Engineer: The target is bacterial phosphoglycolate phosphatase: MIKAIIFDFDGVLVESAHIKTEAFRRLFSHWGNKVHEVVEYHIQNAGISRYVKFKNIYENILHEPYTEEIGLKLGGKFSKIVLNEIKRALFVKGAEEFLHKNYNRYLFFIASGTPQDELNGIICFKGINKYFKNIFGAPATKPEIINSIVKKNKLGKGEVVLIGDAESDKKAAESTEIHFILRLNAENSHVLSHHTIKDLTELKEKIMEFDSVSTNISYV

The starting minibinder is: MSSGESVSELLERVRRAVERMMANRPDFSFSDPGALARIRERLREAADRGDLSSALAILWELILYAEDEEAQDAIFDLIEDVRAAARRERQ

Predicted starting complex, target first:
Amino acid sequence: MIKAIIFDFDGVLVESAHIKTEAFRRLFSHWGNKVHEVVEYHIQNAGISRYVKFKNIYENILHEPYTEEIGLKLGGKFSKIVLNEIKRALFVKGAEEFLHKNYNRYLFFIASGTPQDELNGIICFKGINKYFKNIFGAPATKPEIINSIVKKNKLGKGEVVLIGDAESDKKAAESTEIHFILRLNAENSHVLSHHTIKDLTELKEKIMEFDSVSTNISYV
Amino acid sequence: MSSGESVSELLERVRRAVERMMANRPDFSFSDPGALARIRERLREAADRGDLSSALAILWELILYAEDEEAQDAIFDLIEDVRAAARRERQ
Repeated sequence: MIKAIIFDFDGVLVESAHIKTEAFRRLFSHWGNKVHEVVEYHIQNAGISRYVKFKNIYENILHEPYTEEIGLKLGGKFSKIVLNEIKRALFVKGAEEFLHKNYNRYLFFIASGTPQDELNGIICFKGINKYFKNIFGAPATKPEIINSIVKKNKLGKGEVVLIGDAESDKKAAESTEIHFILRLNAENSHVLSHHTIKDLTELKEKIMEFDSVSTNISYV
Repeated sequence: MSSGESVSELLERVRRAVERMMANRPDFSFSDPGALARIRERLREAADRGDLSSALAILWELILYAEDEEAQDAIFDLIEDVRAAARRERQ
């Protein structure tokens, strides 16, 4: 029986995955033909900390010296690029209803690659902070967040499901041995999952499938 | 954050800067006066406690209420000052 649900933020609760993709395109636009490689790298690595991606982009795509100062400058510009689009971004269909109807049934958490301080402000601004027991952002990684949630709340791994939209989410769920549901969007056709939803109107029924399998009463 | 500025001094400077932004409404536009009043009170409390984490979350909430780029830029500069202080406190 599922007792806890961990949500990614971008592309799962809010329609913001394309906003982040466009931010990477704009931030590196002065690198000419390298921009395509940067955008593809981001799409393959969505959900990971922007600072981890800045370092990898500089070292492995641009082949340029990277410093912490460069990373901080890029992070600031990134935040400015996305700010107005994030505040206007709509909730994924069914997200607000699901949270409101079910927060007394499940423990809710957010695990995001967004910096912790930025994430806290966004979640408060969107008016959904009240539904979550905890909200976790960068620099904590998704496996670290998942392991902490499981341990601190004394959960069985089969009682926890991660709702994500990226390969990094799927890998985090696999490595920590919890359930995973992929929220399909326009940028993630490369991510394969046994369990998918189009939006959060489908989430309750999908979660109930895990409860049915775990009981296996039909095999008695 | 300038050399020698304590966490307490920084957060008081941040609180005063936010007060000035709110007082200069013709120059800065914000979308929700009730939320701004609560933000002002929460920021004072965070400054009194020296609570860098709360101040950062409050500033990130504040910047999302800002309706114009000049307000956003000013708030972002404050965020960067507090982030720099938070990094120093962790080292």

Analyst: Every structure and outcome here is computed, not measured.

Engineer: On binder helix 3, W60 contacts target S79, D117 and E118, L64 meets target L83, K87, I122 and F125, and Y65 also meets F125. On helix 4, Q72 touches target L83 and N84. Do W60Y, L64K, Y65D and Q72R improve affinity?

Analyst: No, predicted affinity is far poorer, with no reliable pose. Putting charges against a largely hydrophobic patch may be responsible.

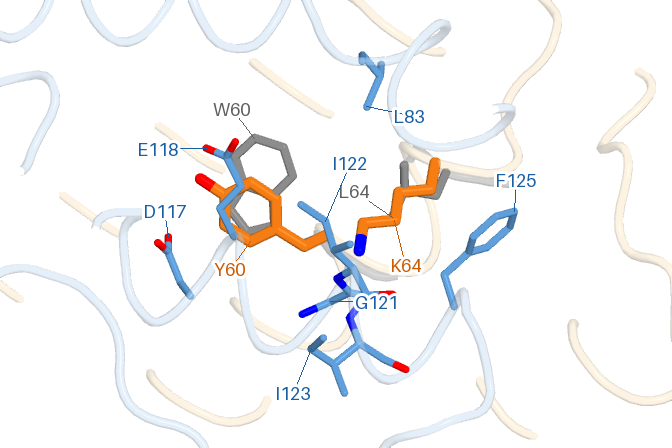
W60Y and L64K overlaid on the earlier pose near target L83 and I122, with old side chains gray, new ones orange and target residues blue. In every panel, a dashed line is a polar contact in that particular model; the text counts only contacts that most of the models share.

Engineer: Binder L56 rests on target D117, I63 on target L83, and R83 forms salt bridges with target D117 and E118. Do L56I, W60F, I63H and R83Q leave binding intact?

Analyst: No, predicted binding is badly impaired. The binder relocates, with I56 and F60 against target F136 and H63 hydrogen-bonded to target S148. Losing the salt bridges while making position 63 polar may unseat it.

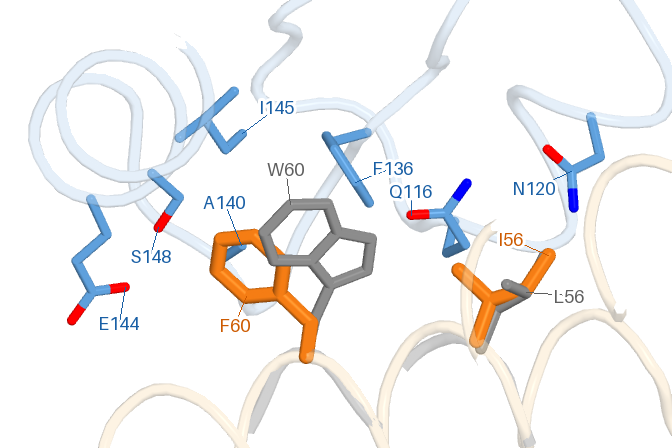
W60F and L56I near target F136 and I145, with the old binder overlaid on the new pose.

Engineer: Binder A57 grazes target D117, N120 and G121, and loop residue E67 brushes target K87. Are A57N, I63V, E67W and Q72H deleterious?

Analyst: Yes, severely in the prediction. No dependable pose emerges, so contacts cannot explain why.

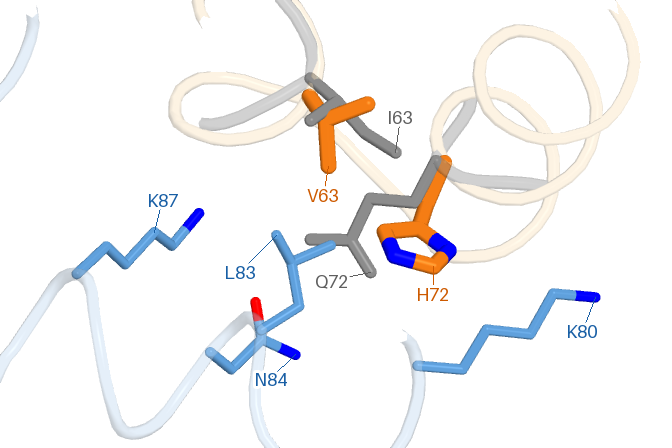
Q72H and I63V overlaid on the earlier pose near target L83 and N84.

Engineer: Binder E61 lies against target C124. Would L56A, E61M, I63V and L64P be preferred over the starting design?

Analyst: No, the start is predicted to bind far better. P64 keeps target K87 and F125 but loses L83 and I122, and binder A66 loses its backbone hydrogen bond to target K87. Proline probably distorts the end of helix 3.

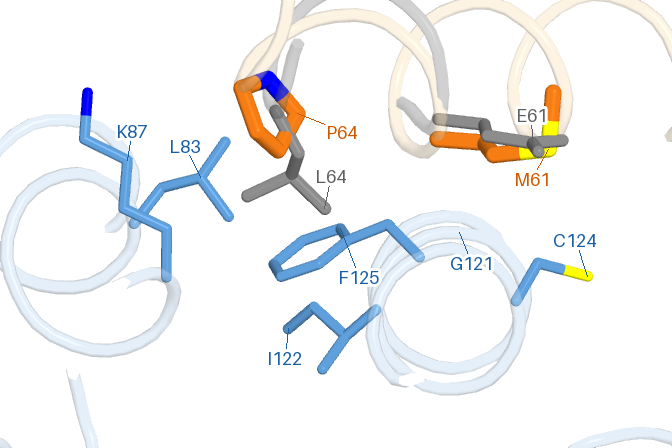
L64P and E61M near target K87, C124 and F125.

Engineer: Binder F76, on helix 4, covers target S79 and K80. How would A57V, L64I, Q72L and F76N change the interaction?

Analyst: They are expected to weaken it greatly, leaving the pose uncertain. Replacing the ring with a small polar side chain plausibly costs packing.

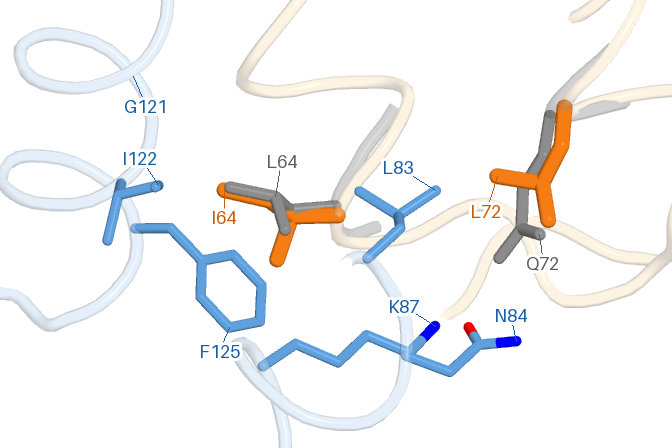
L64I and Q72L overlaid on the earlier pose near target L83 and I122.

Engineer: Besides binder A66's backbone bond, binder R87 leans on target L72. Are A57S, L64E, A66V and R87K harmful or helpful?

Analyst: Very harmful, by prediction, with no settled pose. Glutamate likely suits L64's greasy surroundings poorly.

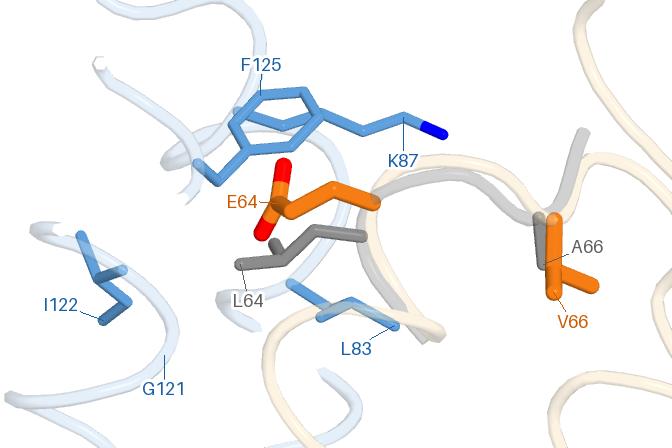
L64E and A66V overlaid on the earlier pose near target K87 and F125.

Engineer: Do Y65F, A66G and R83H, replacing binder residues that contact target F125, K87 and the D117/E118 pair respectively, improve affinity?

Analyst: No, computed affinity is much poorer. F65 and G66 keep their contacts, but H83 offers only a hydrogen bond to target D117. The lost salt bridges may matter, as may glycine's flexibility.

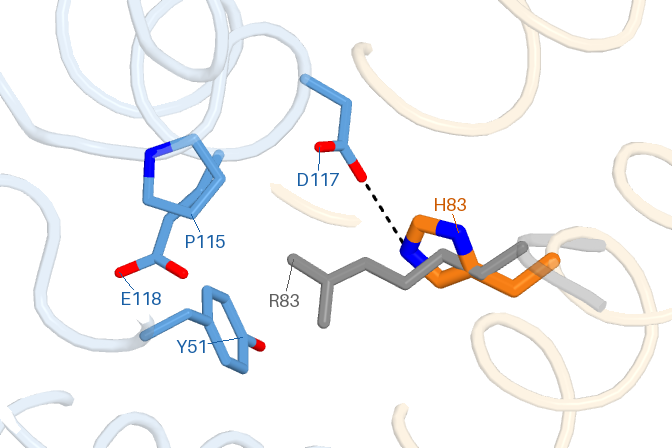
R83H near target D117 and E118.

Engineer: Binder D73, on helix 4, forms a salt bridge with target K80. Do W60Y, L64K, E67K and D73V leave binding intact?

Analyst: No, modelled binding suffers greatly and the placement is unreliable. Valine cannot form that bridge, and the added lysines may repel target K87.

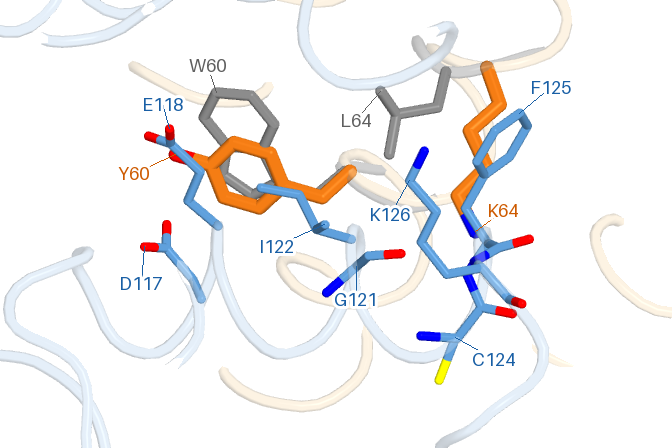
W60Y and L64K overlaid on the earlier pose near target E118 and I122.

Engineer: Are A57Y, W60H, A66G and R87L deleterious, given the binder's contacts with target D117, K87 and L72 there?

Analyst: Yes, strongly so in the model, which finds no convincing pose. Tyrosine may be too bulky where alanine fitted.

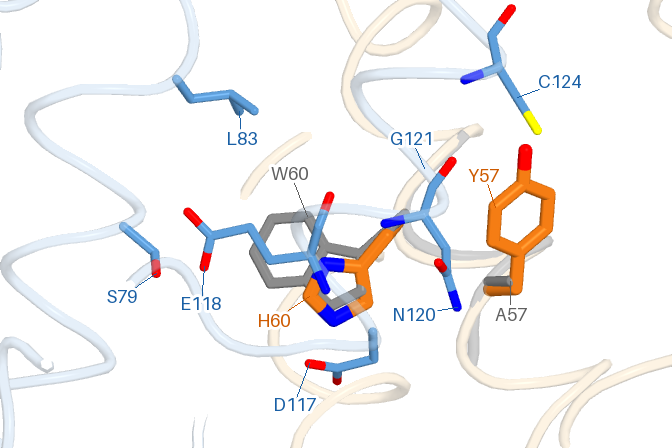
W60H and A57Y overlaid on the earlier pose near target D117 and G121.

Engineer: Would A57S, E61M, L64I and Q72Y, at binder positions facing target G121, C124 and L83, be preferred?

Analyst: No, the start is predicted to bind much better, and this variant's pose is doubtful. Isoleucine's branching may fit position 64 poorly, though no variant isolates it.

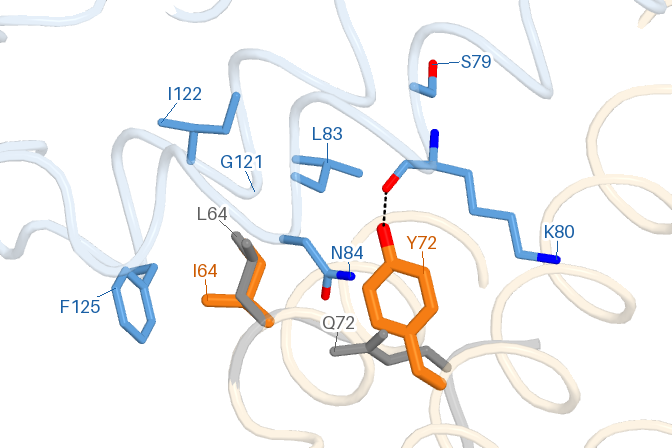
L64I and Q72Y near target L83, N84 and I122.

Engineer: How would E61K, L64N and E67Y, at the binder positions beside target C124, I122 and K87, change the interaction?

Analyst: The prediction is a much weaker interaction without a trustworthy pose. Asparagine probably cannot replace leucine's hydrophobic packing.

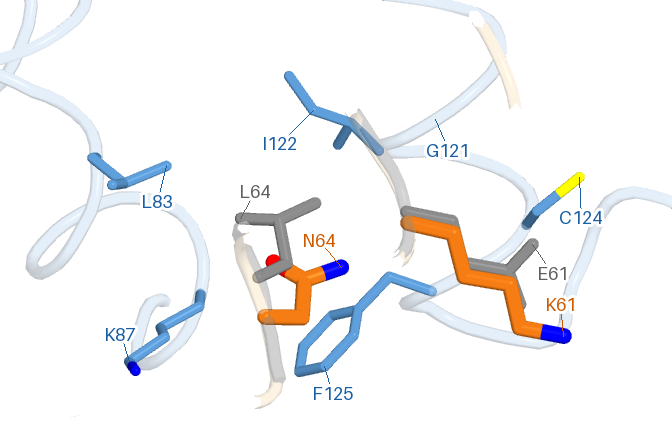
L64N and E61K overlaid on the earlier pose near target I122 and C124.

Engineer: Binder R42, on helix 2, has no steady target contact. Is R42K harmful or helpful alongside L56I, W60F and I63A, which face target D117 and L83?

Analyst: Helpful, in the prediction, so this becomes the current lead. F60 gives up tryptophan's hydrogen bond to target D117 but packs against target L83, D117 and E118. I56 and A57 rest on target D117, while A63 only grazes target L83 and K42 brushes target C124.

L56I and W60F also appeared in the variant that relocated, so context matters. Perhaps the small alanine lets the ring settle against target L83.

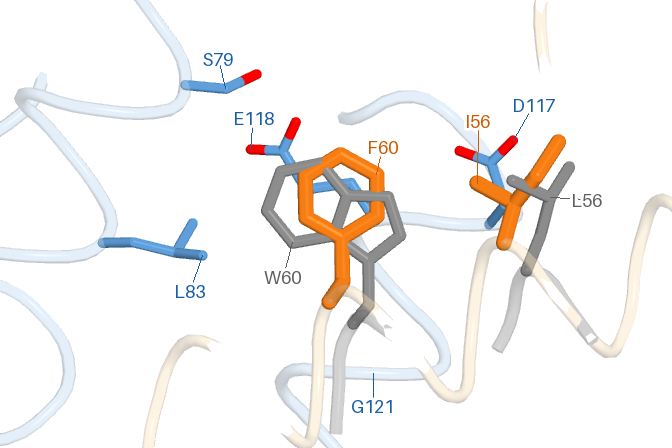
W60F and L56I near target L83, D117 and E118.

Engineer: At those helix 3 contacts, do I56P, A63P and L64M give better affinity than the current lead?

Analyst: No, predicted affinity is far poorer. P56 and P63 touch target D117 and L83, and M64 keeps leucine's partners, so contacts don't explain it. The prolines probably destabilize the helix.

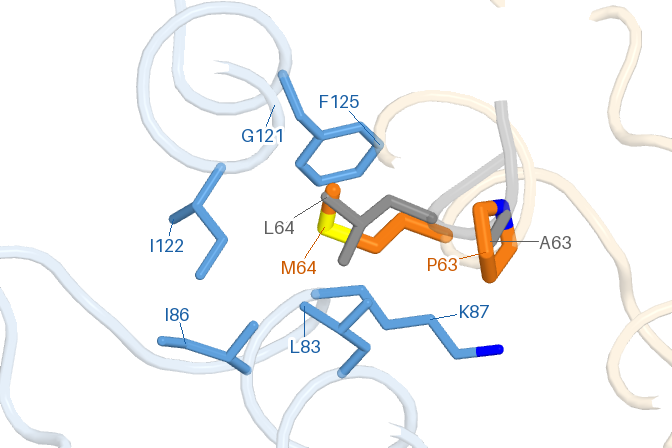
L64M and A63P near target L83, I122 and F125.

Engineer: Binder F60 and F76 now share target L83, E61 meets target G121 and C124, and E80 skims target G76. Do F60L, E61K, F76L and E80N leave binding intact?

Analyst: No, predicted binding drops sharply. L76 keeps its partners and N80 hydrogen-bonds to target L72's backbone, but L60 retains only target D117, K61 loses steady contact, and binder D73's salt bridge disappears. Leucine may be too small at 60.

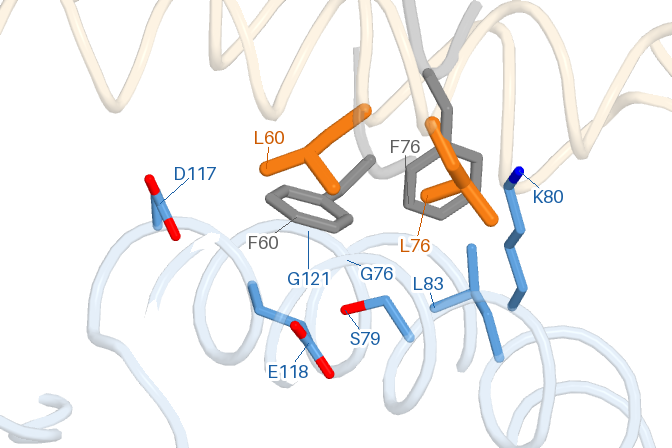
F76L and F60L near target K80, L83 and D117.

Engineer: On binder helix 4, Q72 hydrogen-bonds to target N84, while A86 and R90 make no steady contact. Are Q72T, A86K and R90A deleterious?

Analyst: No, they are predicted to be advantageous, giving a new current lead. K86 forms a salt bridge with target D117, as binder R83 and F60 lose their hold on it. T72 just brushes target K80, and A90 makes no steady contact. Lysine may reach the acid more favorably, though it isn't tested alone.

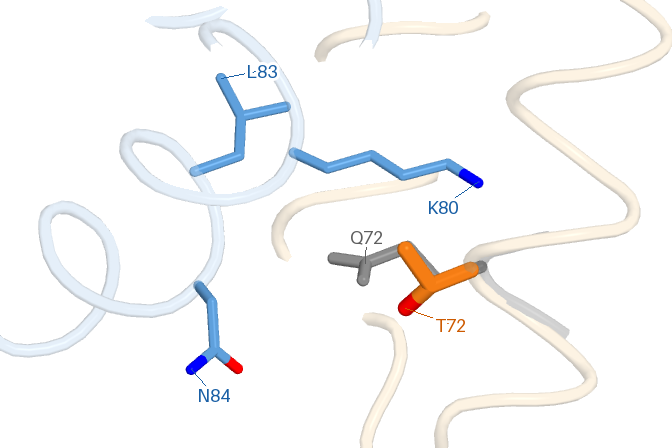
Q72T near target K80, L83 and N84.

Engineer: Binder R83 now only grazes target Y51, P115 and E118. E19 on helix 1, loop residue P26 and I75 on helix 4 lack steady contacts. Would E19A, P26E, I75V and R83Q be preferred?

Analyst: Yes, this variant is predicted to bind better and becomes the current lead. None of the new residues steadily touches the target, but binder F60 regains target D117 and T72 settles against target K80. The benefit may be indirect, with K86 making the arginine dispensable.

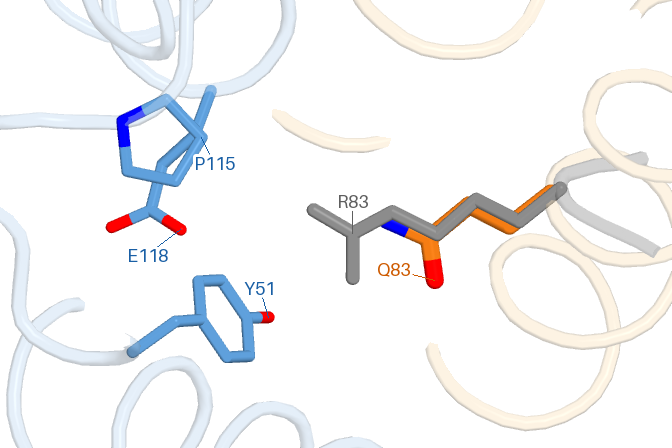
R83Q near target Y51, P115 and E118.

Engineer: How would Y65F, D73G, F76R and K86A, at the binder's contacts with target F125, K80, L83 and D117, change the interaction?

Analyst: They are expected to weaken it drastically, with no credible pose. Removing the salt-bridging residues and putting arginine beside target K80 probably spoils the charge match.

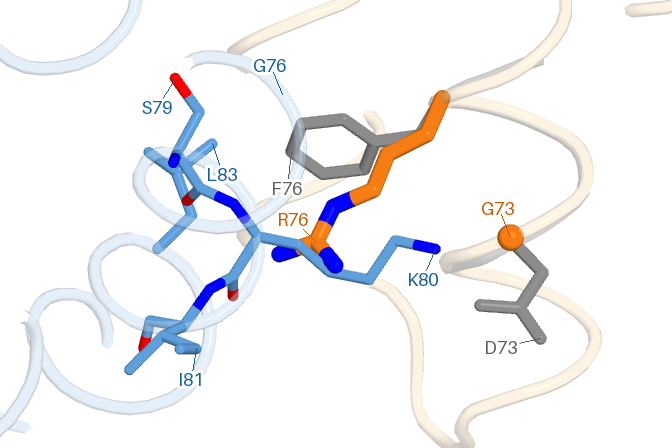
F76R and D73G overlaid on the earlier pose near target K80 and L83.

Engineer: Which design is best overall?

Analyst: The one carrying E19A, P26E, R42K, L56I, W60F, I63A, Q72T, I75V, R83Q, A86K and R90A. It is predicted to bind far better than the start, with a confidently modelled interface: MSSGESVSELLERVRRAVARMMANREDFSFSDPGALARIREKLREAADRGDLSSAIAILFELALYAEDEEATDAVFDLIEDVQAAKRREAQ

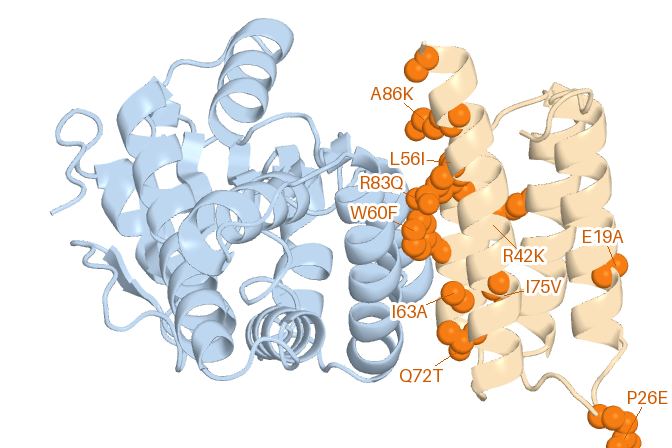
The final complex, with the target pale blue, the binder pale orange and changed side chains as orange spheres.

Engineer: What does this target want from a binder?

Analyst: The predictions favor hydrophobic packing around target L83, I122 and F125, supplied by binder F60, L64, Y65 and F76, with small residues at 57 and 63. They favor complementary charges at the edges, binder D73 for target K80 and binder K86 for target D117. Binder I56, E61, R87 and the A66 backbone extend the contact.

They disfavor prolines in helix 3, polar or charged replacements for L64 and F76, and leaving target D117 without a positive partner. Every variant altering L64 fares much worse, but mutations always come in groups, so each single-position preference remains an inference.